User: A glutamate sits cradled by an antibody's CDR-H2 loop, on a helix of an ArnR1-like winged helix-turn-helix protein from Sulfolobaceae. That protein is the target, and the binder is an Fv.

Target sequence: MMSNMGIRRERIEIIYIILNGCKEGSKKTKLMYSSGLNYQVFMRYISELENLGLIKFENGSYFLTEKGEKTLELITEYMKTRNRLMEMRRYLSELLKS

Starting Fv: VH: EVKLVESGEGLVKPGGSLKLSCAASGFTFSVYPMSWVRQTPEKRLDWVAYITGLGSNTYYADTVKGRFTISRDNARNTLYLQMSSLKSEDTAMYYCTRIDNRLFYFEMDVWGTGTTVTVSS VL: DIVMTQSQKFMSTSVGDRVSVTCKASQNVFSYLAWYQQKSGQSPKVVIYSVSSRHSGVPDRFTGSGSGTDFTLTISNVQSEDLAEYFCHQDYNYPETFGGGTKLEIK

How do they meet?

Expert: All structures and binding effects here come from computation, not experiment. Numbering runs sequentially along each chain; binder residues are marked VH or VL, and the rest are the target's. The glutamate is E73, on a mostly helical surface. VH reaches from K23 and E24 across to N83, while VL covers K80 to Y91. Each mutant is built on and compared with the incumbent, the best design so far.

User: What do VL F30H and VL S31F do?

Expert: The mutant ranks far worse. In CDR-L1, VL F30 lies against E87, M88 and Y91, and VL S31 hydrogen-bonds to E87. A more polar ring and a bulky replacement for the hydroxyl could each disturb this patch, but the mutant has no reliable placement to inspect.

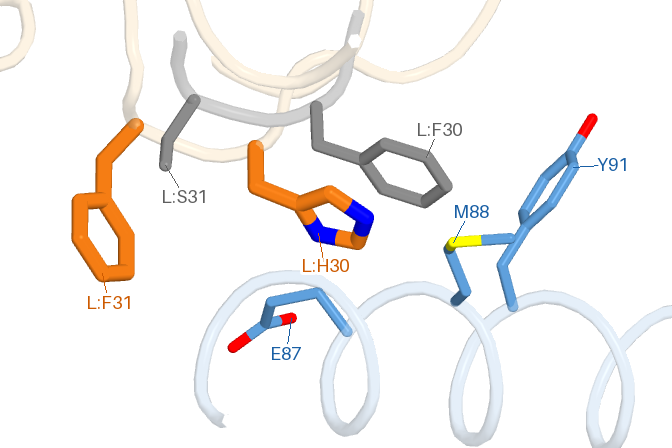
VL F30H and S31F beside E87, M88 and Y91, with old side chains gray, new ones orange and target residues blue. These views use one predicted model apiece and draw its polar contacts as dashes; only those that persist from model to model count as bonds in the text.

User: And VH F106Y with VL Y94F?

Expert: The calculation strongly disfavors them and yields no trustworthy complex. The pair adds a hydroxyl where VH F106 meets T76 and K80, and removes the one VL Y94 offers K80. Either change could be responsible.

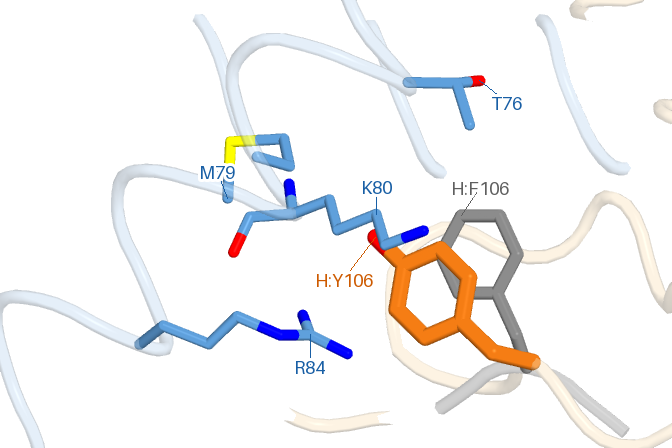
VH F106Y laid onto the earlier pose, near T76, M79, K80 and R84.

User: What about VH Y105W, VL Y32P and VL Y92T?

Expert: They are predicted to weaken binding greatly. VH Y105 only grazes E87, but both VL tyrosines rest against R84, and VL Y32 also meets E87. Losing their rings plausibly leaves the arginine unsupported, though the new arrangement is too uncertain to tell.

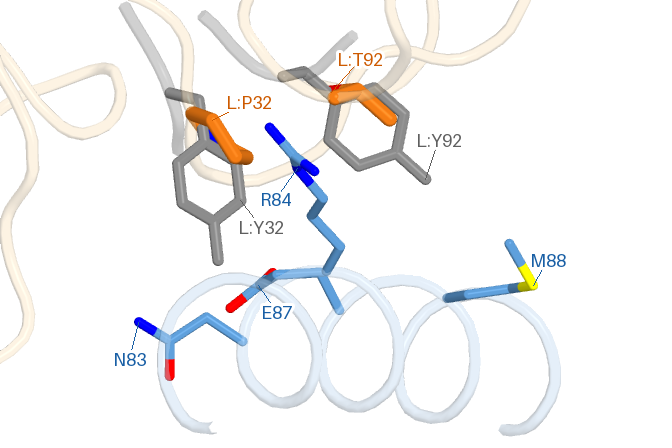
VL Y32P and Y92T near N83, R84, E87 and M88.

User: How do VH L54I and VH G55L fare?

Expert: This mutant ranks far better and becomes the incumbent. In CDR-H2, VH I54 lies along E66, E69 and K70, where leucine met K70 and E73, and keeps the backbone hydrogen bond to E73. VH G55 hardly reached E73; leucine covers K70, E73 and L74 and adds another backbone bond to E73. Burying L74 and the carbon stems of the charged residues probably outweighs the loss of the VH Y50 and T52 contacts with E77.

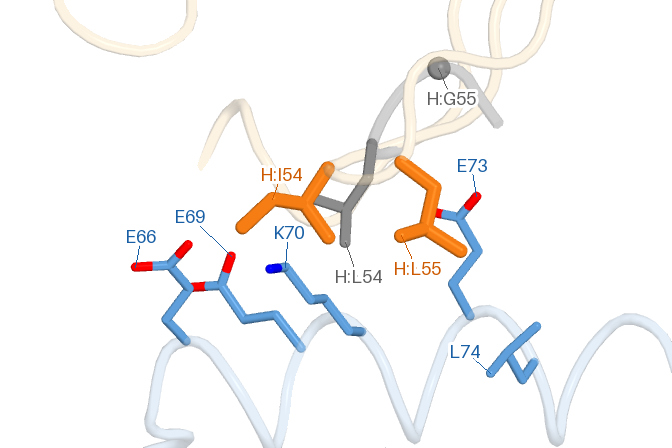
VH L54I and G55L with E66, E69, K70, E73 and L74.

User: Suppose we make VH I54R and VH F104V.

Expert: The ranking is essentially unchanged, so the incumbent stays. VH R54 keeps isoleucine's neighbors and adds a salt bridge to E69. In CDR-H3, VH V104 still meets M79 and N83, plus K80. However, VH D100 loses its salt bridge to K23 and VH Y105 its hydrogen bond to E87, so gains and losses may cancel.

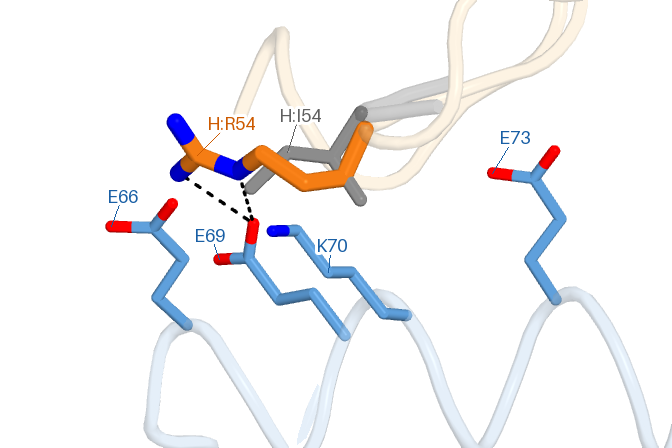
VH I54R with E66, E69, K70 and E73.

User: What happens with VH S30L and VH L103I?

Expert: The calculation disfavors the pair. VH S30 hydrogen-bonds to E69, which leucine can only lean against. Position VH 103 trades a backbone bond to Y16 for nonpolar contact with Y16 and M79. The VH D100 and Y105 bonds also go, and the added hydrophobic contact apparently fails to compensate.

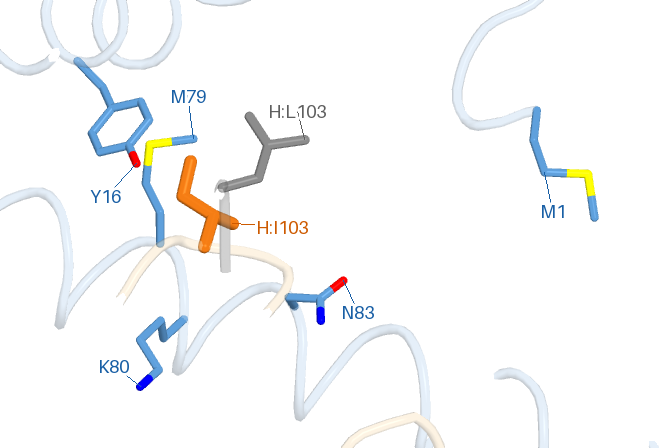
VH L103I among M1, Y16, M79, K80 and N83.

User: And VH Y32L plus VH N101D?

Expert: Predicted binding weakens sharply, with no dependable pose. VH Y32 rests on K23 and hydrogen-bonds to E24, a bond leucine cannot make. VH N101 bonds to Y16 and touches T76, where a charged aspartate may be costly to bury.

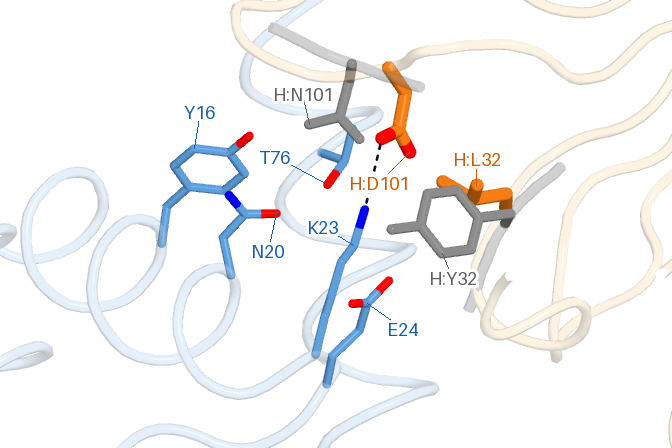
VH N101D and Y32L near Y16, N20, K23, E24 and T76.

User: What of VH Y105Q with VL F30Y?

Expert: They rank about level with the incumbent, which stands. VL Y30 keeps phenylalanine's contacts with E87, M88 and Y91, suggesting either ring fits. VH Q105 gives up the hydrogen bond to E87 and the VH D100 salt bridge lapses, with little net cost.

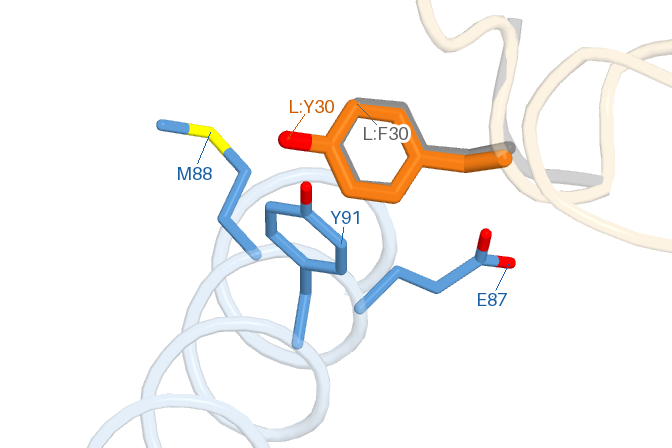
VL F30Y against E87, M88 and Y91.

User: How about VH T28K and VL N28L?

Expert: These are predicted to strengthen binding, and both carry forward. In CDR-H1, VH K28 surrenders threonine's side-chain bonds to E24 and the K23 backbone, keeps its backbone bond to E24, and reaches E69 for a salt bridge. VL L28 settles against Y91, which asparagine merely brushed. Charge pairing and aromatic burial could both contribute.

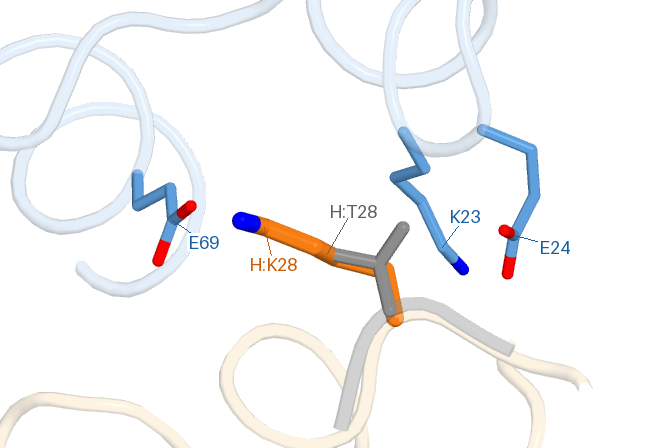
VH T28K with K23, E24 and E69.

User: What do VH I99D and VH F104Y change?

Expert: The calculation shows no real preference, and neither is kept. VH 99 makes no lasting target contact either way. VH F104 touches Y16, M79 and N83, whereas tyrosine here retains only N83, a loss the ranking does not reflect.

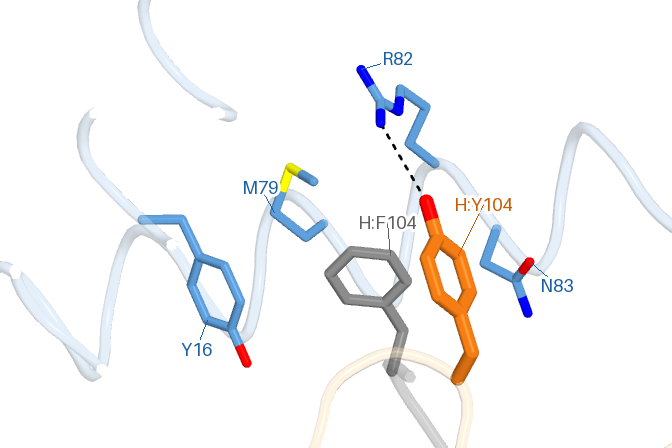
VH F104Y near Y16, M79, R82 and N83.

User: And VH I99D and VH F104Y together with VH L103D?

Expert: That combination is favored and becomes the incumbent. VH Y104 now keeps Y16, M79 and N83 and hydrogen-bonds to E13, while VH N101 regains its bond to Y16. Neither aspartate holds a steady target contact, nor did the residues they replace. Since VH L103D alone separates this mutant from the previous one, it makes the difference in this background, perhaps by helping the loop seat the tyrosine.

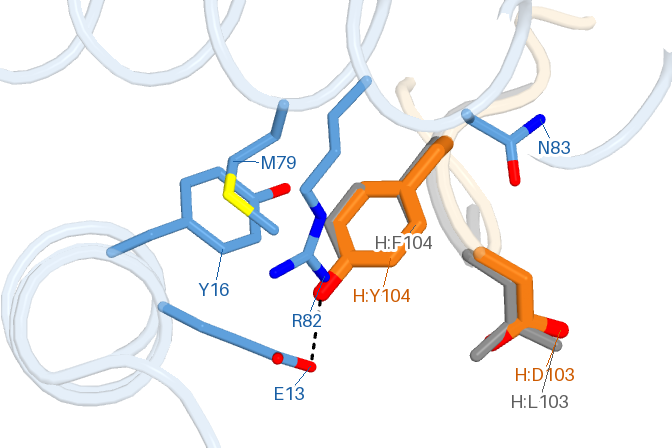
VH F104Y and L103D with E13, Y16, M79, R82 and N83.

User: What follows from VH D100W, VH Y105G and VL S31K?

Expert: The mutant ranks worse. Tryptophan forfeits the K23 salt bridge, and glycine the tyrosine's hydrogen bonds to N83 and E87. VL K31 still touches E87 but loses serine's bonds to it and brings positive charge near R90, which likely repels it. VH N101 and Y104 also let go of Y16.

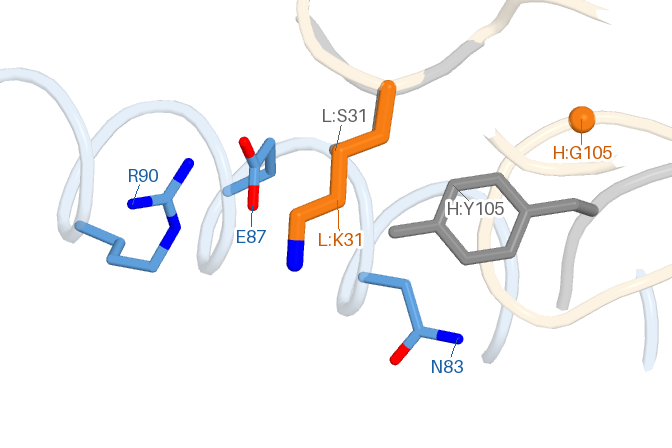
VL S31K and VH Y105G near N83, E87 and R90.

User: What about VL V51T and VL H55Y?

Expert: Predicted binding stays about the same, as does the incumbent. Both CDR-L2 positions lack steady target contact before and after. Elsewhere, VH F106 picks up T76 and the VH D100 salt bridge drops out.

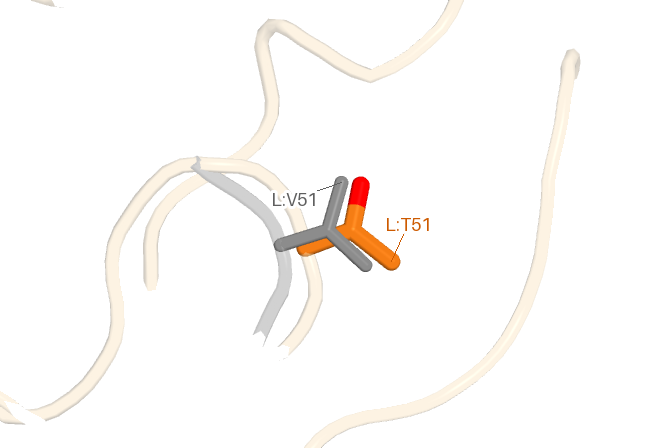
VL V51T, with no target residue close enough to draw.

User: And VH D100R, VL L28Y and VL Y32N?

Expert: They are disfavored by the calculation. VH R100 cannot pair with the like-charged K23 and scarcely meets it. VL N32 only skims E87, whereas tyrosine lay against R84 and E87 and hydrogen-bonded to N83 and the R84 backbone. VL Y28 adds a hydrogen bond to Y91, apparently too little to offset this.

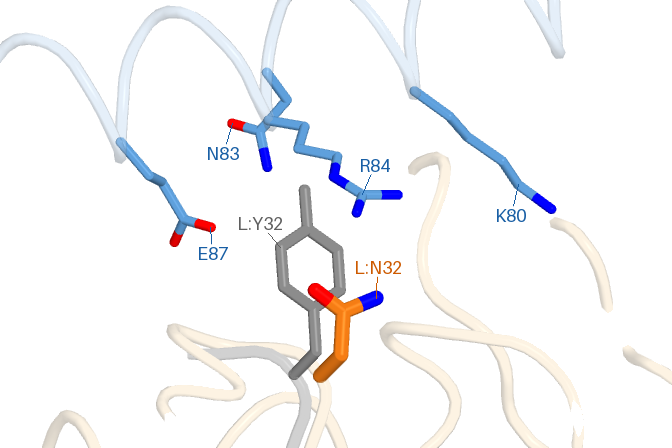
VL Y32N with K80, N83, R84 and E87.

User: How do VH L55H, VL S31H and VL Y32H compare?

Expert: Together they rank worse. VH H55 preserves leucine's contacts and adds a hydrogen bond to E73, so suspicion falls on VL, though nothing isolates it. VL H31 loses serine's bonds to E87, and VL H32 bonds to E87 but abandons N83 and R84.

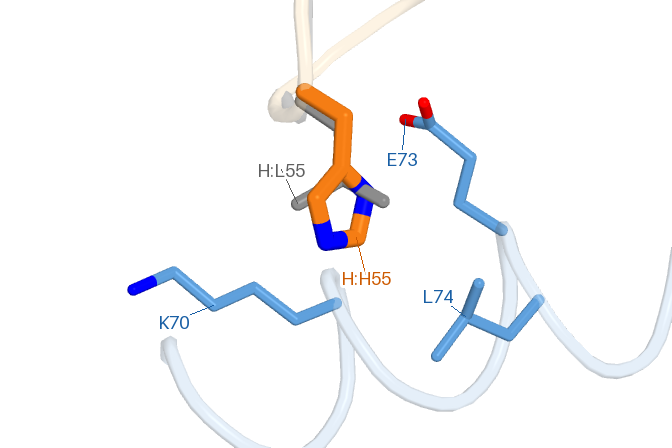
VH L55H with K70, E73 and L74.

User: Which design comes out best, and what does this target want?

Expert: The best carries VH T28K, L54I, G55L, I99D, L103D and F104Y with VL N28L. It ranks far better than the start, with a confidently modelled interface.

Final Fv: VH: EVKLVESGEGLVKPGGSLKLSCAASGFKFSVYPMSWVRQTPEKRLDWVAYITGILSNTYYADTVKGRFTISRDNARNTLYLQMSSLKSEDTAMYYCTRDDNRDYYFEMDVWGTGTTVTVSS VL: DIVMTQSQKFMSTSVGDRVSVTCKASQLVFSYLAWYQQKSGQSPKVVIYSVSSRHSGVPDRFTGSGSGTDFTLTISNVQSEDLAEYFCHQDYNYPETFGGGTKLEIK

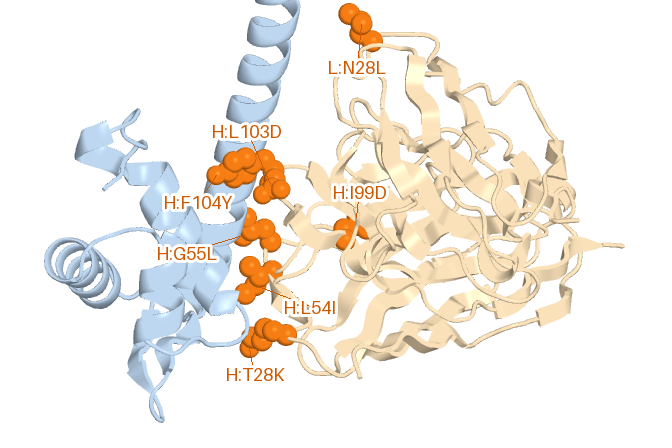
The final complex, with the target pale blue, the binder pale orange and side chains that differ from the start as orange spheres.

The predictions favor hydrophobic cover over K70 and L74 from VH I54 and L55, with backbone bonds holding E73. Near K23, E24 and E69 they favor polar partners: lysine at VH 28, serine at VH 30 and tyrosine at VH 32. In CDR-H3, VH N101 bonds to Y16, and VH Y104, accompanied by the two new aspartates, spans E13, Y16, M79 and N83. From R84 to Y91, they favor rings at VL 30, 32 and 92, a small hydroxyl at VL 31 and leucine at VL 28.

They argue against shrinking the tyrosines around R84, enlarging VL S31, placing positive charge beside K23 or R90, and combining VH F106Y with VL Y94F. Because substitutions come in groups, most of these preferences are inferences about combinations.